# Designing a minibinder for DNA polymerase III subunit psi

The target is DNA polymerase III subunit psi from Aliivibrio.

Target sequence: MPQQALQFLNEMDISVWQVRQTSYFPALENTTLSLPETCQLLFVAPAIPTERDAFLFGKVLASMKLSPEQALFLSSESLEYIGEHHLDWCWFSGVSTTELEGVKILTSPLLSEMHSNTQSRRDLWRQICSYDN

Starting binder sequence: NLSEKEKEKLSKLFLKDHKEILKEIEKLEGFLEARRFMYSFLITQFKVYIPLFSEKYKKEAEKIIKKAKKELKKVEKELKKLQ

The two are predicted to dock like this:
């Protein structure tokens, strides 16, 4: 397969994977999603990071000394169903920010918008560092 | 708290989304670090959601997790060879 076609397919795959993950809990007002103790970061975005976005996401986690096993993705609509948790961070990417009691909040554009935007990556890093004292 | 009907709907929606992602990961031949990340991340997502699945779909989800764990081990072994 030509390299151009492979790269084009990867970009198409990324678009398909970025189909908005709607809430799996429609009209389920009393359901609680319990998070394991190992889940330290909640990533709130319109879609699960894939390919290039996953690489950037992984680099950000690594800078925070976190692994992919310590992160969970949720859509904004699913946030209200979180029950017991041990989150240290909640990262809102390309969505409205919401406060979570006792949790450090990060905000940024969509990961897809940050690859060529040095300012947005620097702004995110500044937020992360602001919780160091 | 979920009815059987609600568990089945949740199971179907979750599996549809994540099966598509799993297929795309398998196309990332040569992108070992991205594959390692995506398999680890997906396994975590499945483990969090499986308790809410209908019994009908739990076995399918466990098979997907087992496959992803095998692929993750292969990728980690390949990454060590590059050290």
């Amino acid at each position: 397969m030509p390299q151009q076609a492979l790269q084009f397919l990867n970009e198409m795959d990324i678009s398909v994977w970025q189909v908005r993950q709607t809430s799996y809990f429609p009209a389920l007002e009393n359901t609680t999603l319990s998070l394991p103790e190992t889940c330290q970061l909640l990533f709130v975005a319109p879609a699960i990071p894939t390919e290039r976005d996953a690489f950037l996401f992984g680099k950000v986690l690594a800078s925070m000394k976190l692994s992919p096993e310590q992160a969970l993705f949720l859509s904004s609509e699913s946030l209200e169903y979180i029950g017991e948790h041990h989150l240290d961070w909640c990262w809102f990417s390309g969505v409205s920010t919401t406060e979570l009691e006792g949790v450090k909040i990060l905000t940024s554009p969509l990961l897809s918008e940050m690859h060529s935007n040095t300012q947005s990556r620097r702004d995110l890093w500044r937020q992360i560092c602001s919780y160091d004292n | 708290n979920l009815s059987e009907k609600e568990k089945e709907k949740l199971s179907k929606l979750f599996l549809k989304d994540h099966k598509e992602i799993l297929k795309e990961i398998e196309k990332l031949e040569g992108f070992l670090e991205a594959r390692r990340f995506m398999y680890s991340f997906l396994i975590t997502q499945f483990k969090v959601y499986i308790p809410l699945f209908s019994e009908k779909y739990k076995k399918e989800a466990e098979k997907i997790i087992k496959k992803a764990k095998k692929e993750l081990k292969k990728v980690e072994k390949e990454l060590k060879k590059l050290q």

All structures and binding outcomes here are computed predictions, not laboratory measurements.

## Design 1

Binder Glu6 grazes target Leu28, and binder Ile21 rests on target Ile48. Do glycine in place of Glu6 and leucine in place of Ile21 enhance binding?

Yes, predicted binding improves. Leu21 keeps the same partner, Gly6 brushes target Pro26 and Glu29, and the binder's first three residues gain contacts with target Glu29 and Asn30, including backbone hydrogen bonds. Glycine may let that end settle, though neither replacement is tested alone. Both enter the template, the best design so far, on which each new design is built.

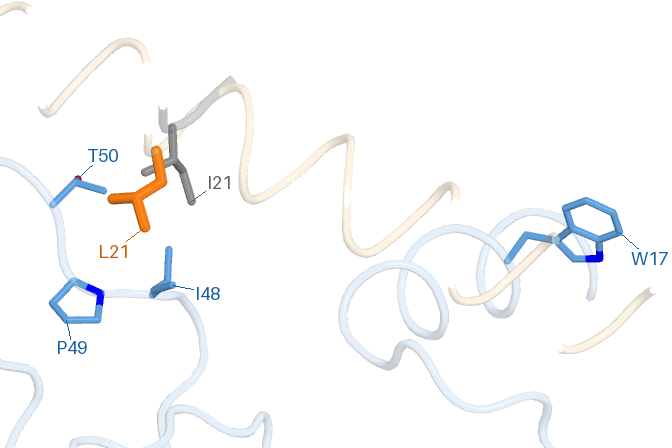
Leucine in place of Ile21 near target Ile48, Pro49 and Thr50, with the old side chain gray, the new one orange and target residues blue. Dashes in these pictures mark polar contacts in a single prediction; the description keeps to bonds found in a majority of the models.

## Design 2

Binder Phe41 sits among target Ile48, Phe57 and Ala71. Would tyrosine in its place be a step backward?

Yes, predicted binding worsens sharply, and the binder cannot be placed reliably on the target. The added hydroxyl probably finds neither room nor a partner among these nonpolar side chains. The template keeps Phe41.

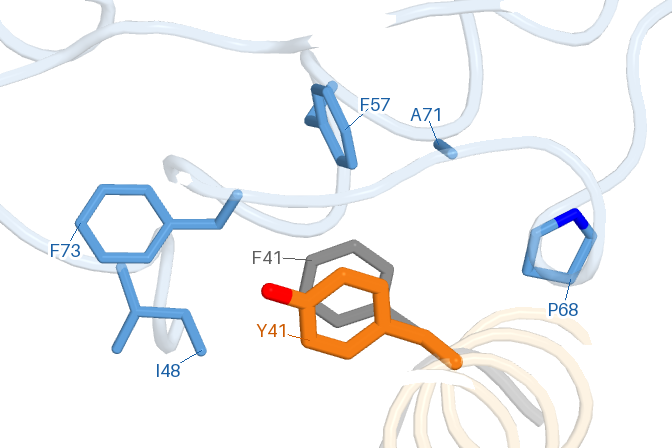
Tyrosine in place of Phe41, laid onto the earlier pose beside target Ile48, Phe57 and Ala71.

## Design 3

Binder Thr44 leans on target Glu69. Does glutamine in place of Thr44 leave binding better or worse?

Neither; modelled binding looks about equal. Gln44 still touches that glutamate and adds a hydrogen bond to its backbone, which may only repay the cost of ordering a longer side chain. Thr44 stays.

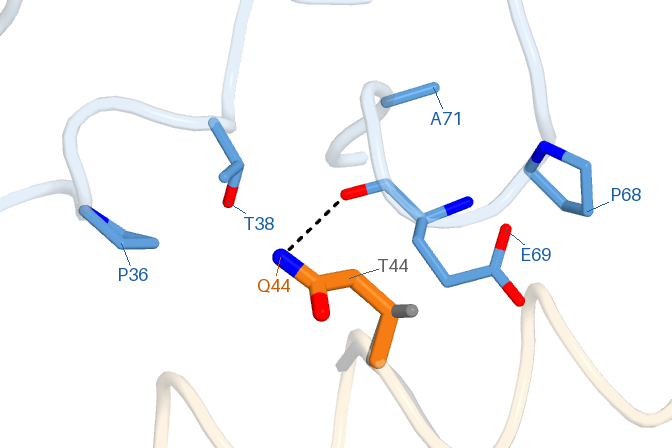
Glutamine in place of Thr44 near target Pro68, Glu69 and Ala71.

## Design 4

Binder Asp17 lies against target Tyr24 and hydrogen-bonds to it. What happens to binding with isoleucine in place of Asp17?

Predicted binding decreases. Ile17 still touches the tyrosine, but its side chain cannot form a hydrogen bond, suggesting that an acidic group paired with the hydroxyl contributes more than packing alone. The template is unchanged.

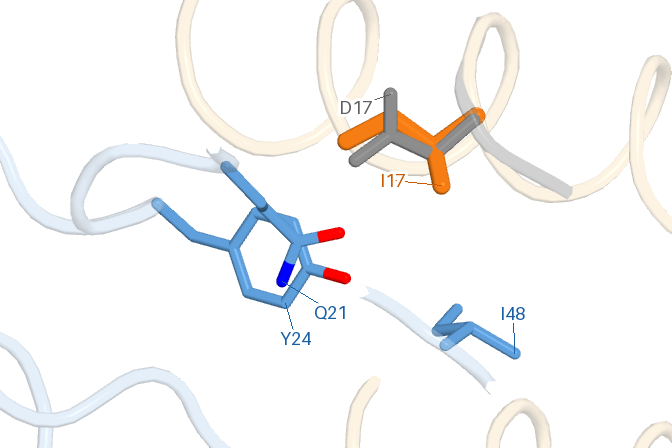
Isoleucine in place of Asp17 with target Gln21, Tyr24 and Ile48.

## Design 5

Binder Val48 nestles among target Leu33, Pro36 and Leu72. Does leucine in place of Val48 enhance binding?

No, it greatly reduces predicted binding, and no dependable bound arrangement emerges. Both residues are hydrophobic, so shape is the likely problem: leucine reaches farther into a site that valine may already fill. Val48 remains.

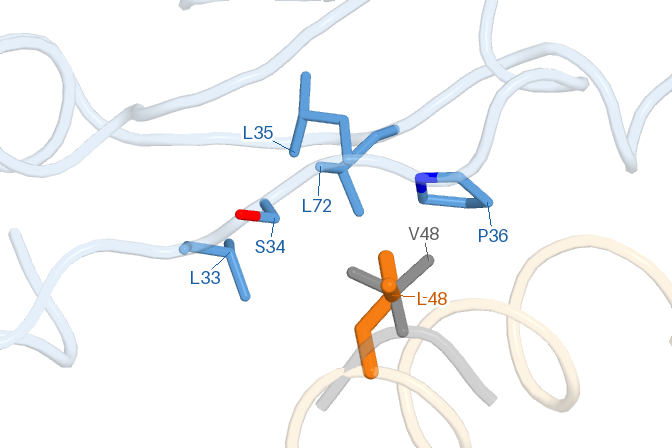
Leucine in place of Val48 with target Leu33, Pro36 and Leu72.

## Design 6

Binder Phe37 covers target Phe57, Gly58, Leu61 and Pro68, while binder Leu52 meets target Phe25 and Leu33. Would leucine in place of Phe37, with phenylalanine in place of Leu52, be a step backward?

Yes, computed binding is far worse. Leu37 reaches only target Gly58 and Pro68, while Phe52 keeps both partners. Lost packing at 37 or extra bulk at 52 could be responsible, and neither replacement is kept.

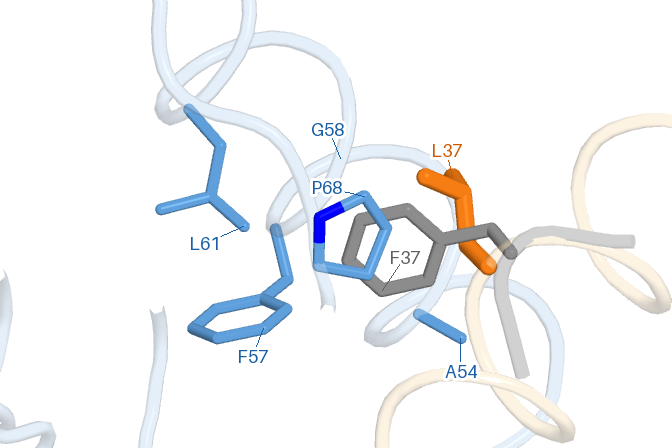
Leucine in place of Phe37 near target Phe57, Gly58, Leu61 and Pro68.

## Design 7

Binder Tyr49 contacts target Tyr24, Phe25 and Leu33, and binder Leu52 shares the last two. Is binding better or worse with alanine in place of Tyr49 and phenylalanine in place of Leu52?

Worse, by prediction. Ala49 only skims target Leu33, and Phe52 moves from target Phe25 to lie along Thr32, Leu33 and Ser34. Removing the tyrosine ring plausibly opens a gap, though its effect is not isolated. Both replacements are dropped.

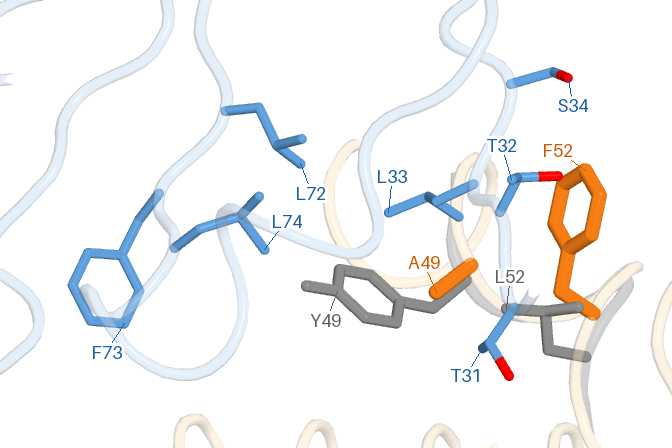
Alanine in place of Tyr49 and phenylalanine in place of Leu52, with target Thr32, Leu33 and Ser34.

## Design 8

Suppose leucine goes in place of binder Phe41, whose ring touches target Ile48, Phe57 and Ala71. What happens to binding?

Predicted binding increases greatly. Leu41 fits against target Ile48, Pro49 and Phe57. Elsewhere some contacts go, but binder Phe31 gains target Glu51 and Arg52, and binder Glu33 gains target Phe55. A smaller nonpolar side chain may let the helix seat better, consistent with the poor result for tyrosine. Leu41 joins the template.

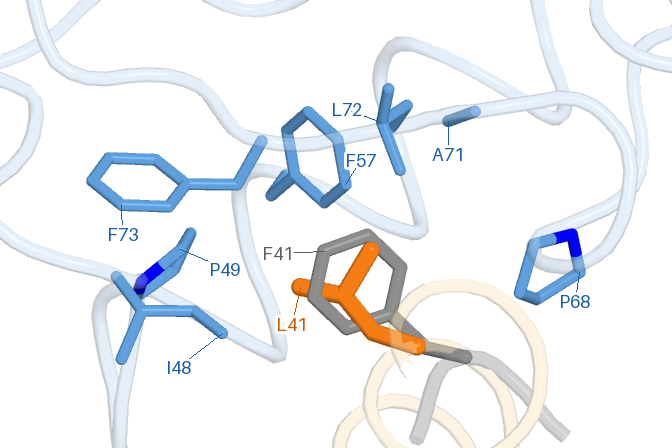
Leucine in place of Phe41 with target Ile48, Pro49 and Phe57.

## Design 9

Binder Thr44 now only brushes target Pro68, Glu69, Ala71 and Leu72. Does asparagine in its place enhance binding?

No, modelled binding falls steeply. Asn44 hydrogen-bonds to the backbone of target Ala71, but binder Phe31 and Ala34 lose target Glu51 as contacts rearrange. Being shorter than the glutamine tolerated earlier, asparagine may pull the helix out of position to make its bond. Thr44 stays.

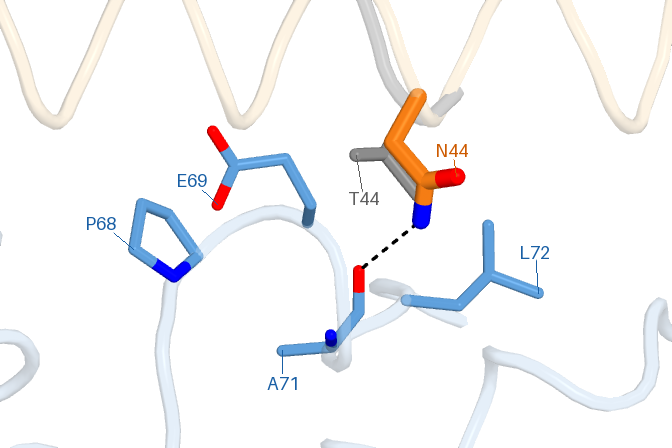
Asparagine in place of Thr44 near target Pro68, Glu69, Ala71 and Leu72.

## Design 10

Binder Leu13 rests on target Tyr24. Would glutamate in place of Leu13 be a step backward?

No, the prediction is more like standing still. Glu13 touches the same ring, perhaps using its methylene groups while its charge faces water. The template keeps Leu13.

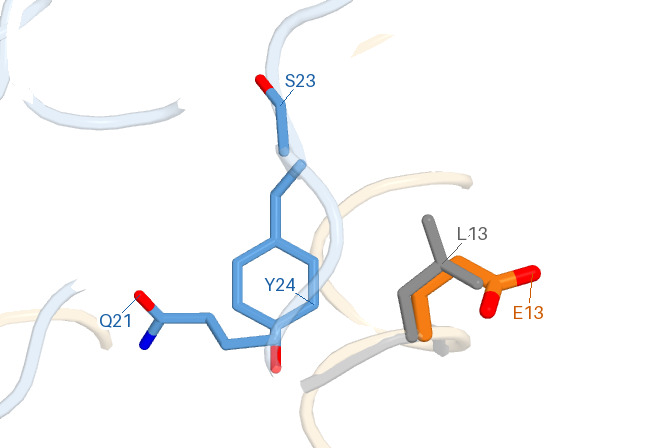
Glutamate in place of Leu13 with target Gln21, Ser23 and Tyr24.

## Design 11

Binder Asp17 holds target Tyr24 through packing and a hydrogen bond. Does glutamate in place of Asp17 leave binding better or worse?

Neither; predicted binding is about equal. Glu17 preserves both interactions and also reaches target Val19 and the backbone of target Arg20, while the binder's N-terminus trades some contacts. Keeping an acidic partner for the tyrosine probably explains the tolerance. Asp17 remains.

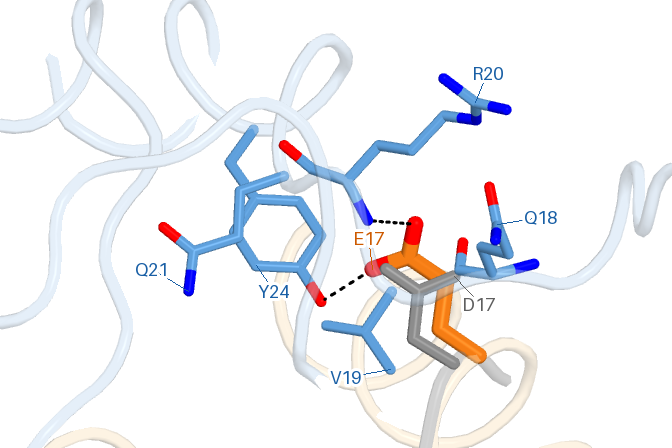
Glutamate in place of Asp17 near target Val19, Arg20 and Tyr24.

## Design 12

Binder Leu52 lies against target Phe25. What happens to binding with glutamine in place of Leu52?

Computed binding decreases. Gln52 keeps that contact and adds hydrogen bonds to target Thr31 and the backbone of target Thr32. These may not repay the cost of taking an amide out of water to sit beside a nonpolar ring. Leu52 stays.

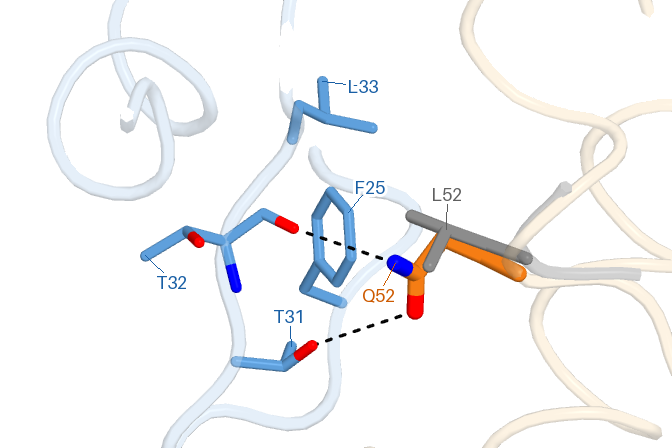
Glutamine in place of Leu52 with target Phe25, Thr31 and Thr32.

## Design 13

Binder Asp17 hydrogen-bonds to target Tyr24, and binder Ala34 touches target Glu51. Do asparagine in place of Asp17 and serine in place of Ala34 enhance binding?

No, they reduce predicted binding severely. Both keep their contacts, and Ser34 adds a hydrogen bond to the backbone of target Glu51, but binder Phe31 loses target Arg52 and Phe55. The missing charge or the added hydroxyl could be at fault; the contacts do not settle which. Neither is kept.

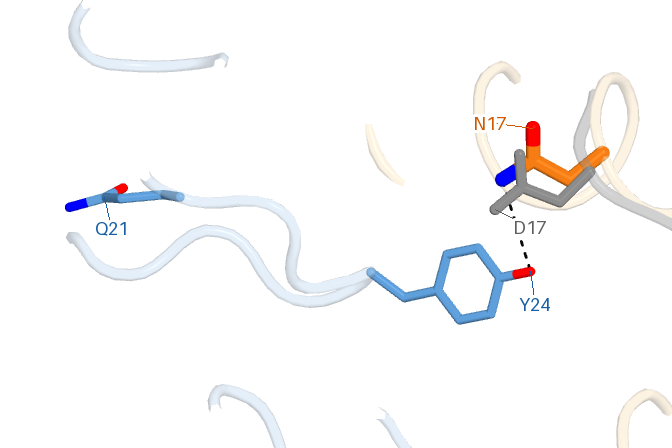
Asparagine in place of Asp17 beside target Gln21 and Tyr24.

## Design 14

The methyl group of binder Ala34 is its whole side chain, and the residue sits against target Glu51. Would glycine in place of Ala34 be a step backward?

Yes, modelled binding worsens. Gly34 makes only glancing contact with target Ala54, and binder Phe31 loses target Arg52. Removing the methyl likely costs both packing and helix stability. Ala34 remains.

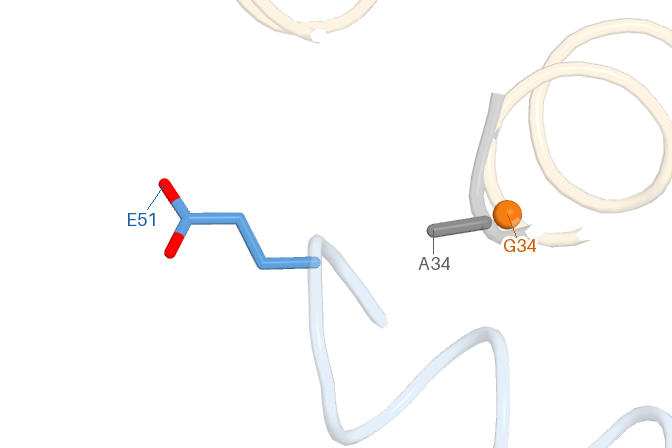
Glycine in place of Ala34 beside target Glu51.

## Design 15

Binder Leu52 contacts target Phe25. Does lysine in its place leave binding better or worse than the template's?

Far worse in the prediction, which yields no trustworthy placement of the binder. A charge is probably even less welcome than glutamine's amide beside this aromatic ring. The template is unchanged.

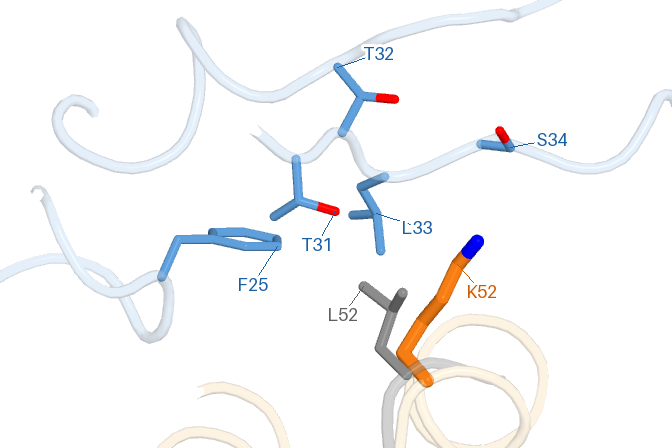
Lysine in place of Leu52, laid onto the earlier pose near target Phe25, Thr31 and Leu33.

## Design 16

Binder Asp17 and Leu52 engage target Tyr24 and Phe25, respectively. What happens with asparagine in place of Asp17 and histidine in place of Leu52?

Predicted binding drops sharply, and the binder shifts. Asn17 hydrogen-bonds to the backbone of target Tyr24, while His52 leaves target Phe25 to touch Leu33 and hydrogen-bond to Thr31. Disturbing two holds on the same loop may let the binder slide, although their shares are unknown. Both replacements are dropped.

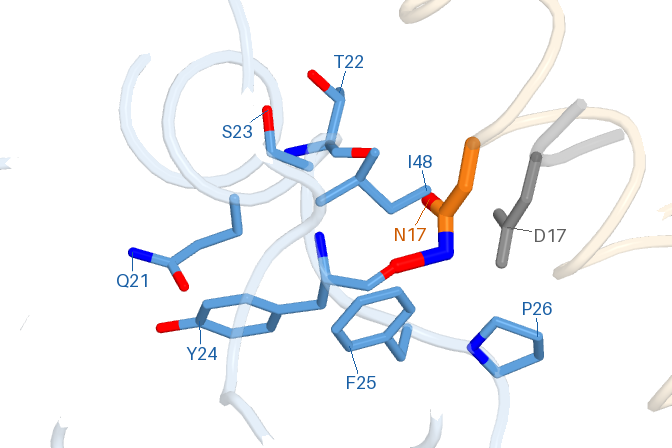
Asparagine in place of Asp17 with target Tyr24, Phe25 and Pro26.

## Design 17

Binder Lys16 has no consistent target partner, while binder Leu52 meets target Phe25. Do tryptophan in place of Lys16 and methionine in place of Leu52 enhance binding?

No, computed binding is much weaker, and the binder sits in a different orientation. Trp16 makes backbone hydrogen bonds with target Thr118 and Arg121, and Met52 lies on target Leu28 and Thr31. These contacts seem a poor exchange for the old arrangement. Neither replacement can be blamed alone, and neither is kept.

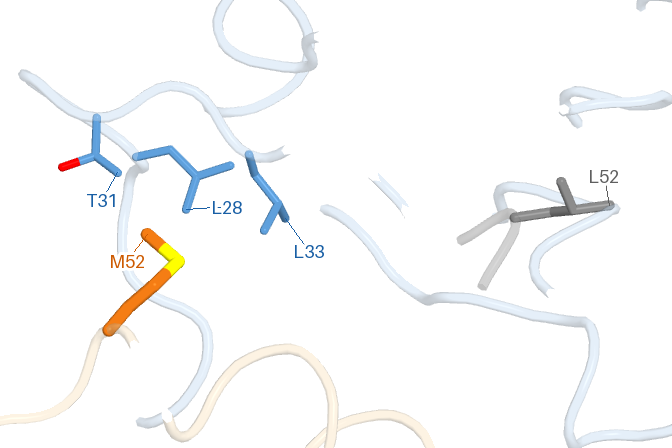
Methionine in place of Leu52 near target Leu28, Thr31 and Leu33, with the old binder laid onto the new pose.

## Design 18

Binder Phe37 now spans target Ala54, Phe55, Gly58 and Pro68. Would valine in place of Phe37 be a step backward?

No, it is a predicted step forward. Val37 retains only target Ala54 and Pro68, but binder Ser40, Thr44 and Val48 gain target Glu69, Ala71 and Leu35, respectively. Less bulk may let the rest of the helix settle closer. Leucine here fared badly, but on an earlier template and alongside a second replacement. Val37 joins the template.

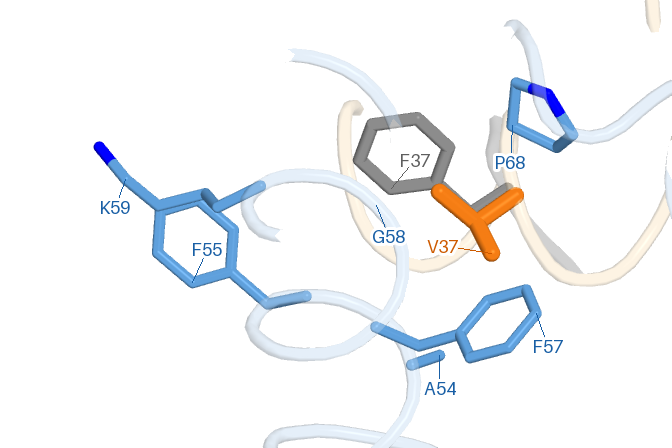
Valine in place of Phe37 with target Ala54, Phe55, Gly58 and Pro68.

## Design 19

Binder Glu24 lies near target Glu51, another negative charge. Does glycine in place of Glu24 leave binding better or worse?

Neither; predicted binding looks about equal. Gly24 grazes target Trp17, and binder Ser40 gains a hydrogen bond to target Glu69. Any relief from repulsion may be offset by a more flexible helix. Glu24 stays.

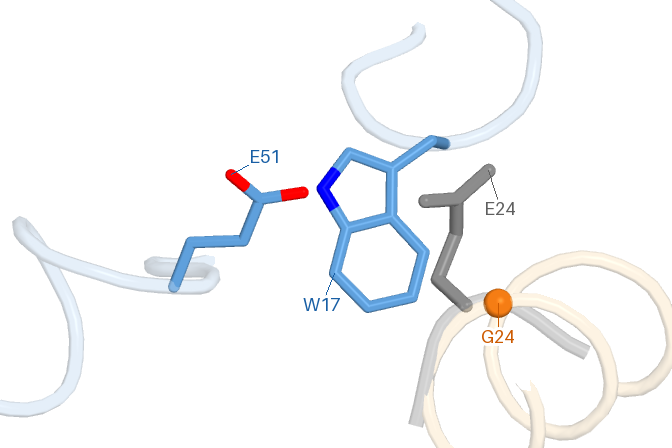
Glycine in place of Glu24 near target Trp17 and Glu51.

## What this target wants from a binder

The overall best is design 18, which carries Gly6, Leu21, Val37 and Leu41. It is predicted to bind far better than the starting binder, and its interface is modelled with confidence.

Final binder sequence: NLSEKGKEKLSKLFLKDHKELLKEIEKLEGFLEARRVMYSLLITQFKVYIPLFSEKYKKEAEKIIKKAKKELKKVEKELKKLQ

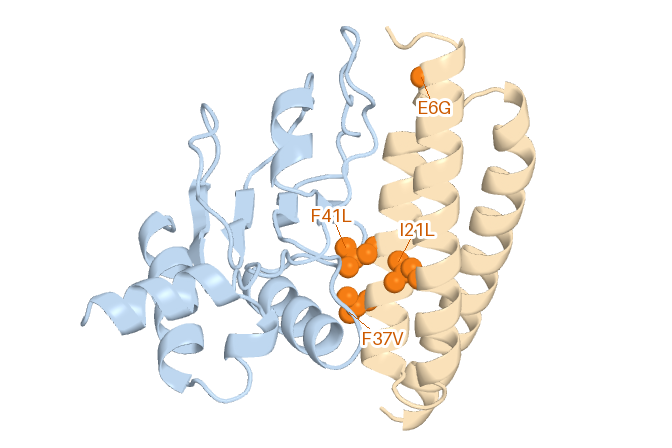
The final complex, with the target pale blue, the binder pale orange and side chains that differ from the start as orange spheres.

The predictions favor modestly sized hydrophobic side chains along the binder's second helix. Leu41 fills the site formed by target Ile48, Pro49, Phe57 and Ala71. Binder Val37 meets target Ala54 and Pro68, and binder Val48 fits among target Leu33, Leu35, Pro36 and Leu72. Alanine suits binder position 34, against target Glu51.

Target Tyr24 and Phe25 form a second anchor. There the predictions favor an acidic hydrogen-bond partner at binder position 17 and leucine at 52, probably supported by the ring of binder Tyr49. Binder position 13 tolerates glutamate, and 24 tolerates glycine.

In the binder, the predictions disfavor aromatic bulk at 37 and 41, leucine at 48, asparagine at 44, glycine at 34, and polar or charged residues at 52. Extra hydrogen bonds alone are a poor guide: the two single replacements that improve predicted binding both trade phenylalanine for a smaller nonpolar side chain.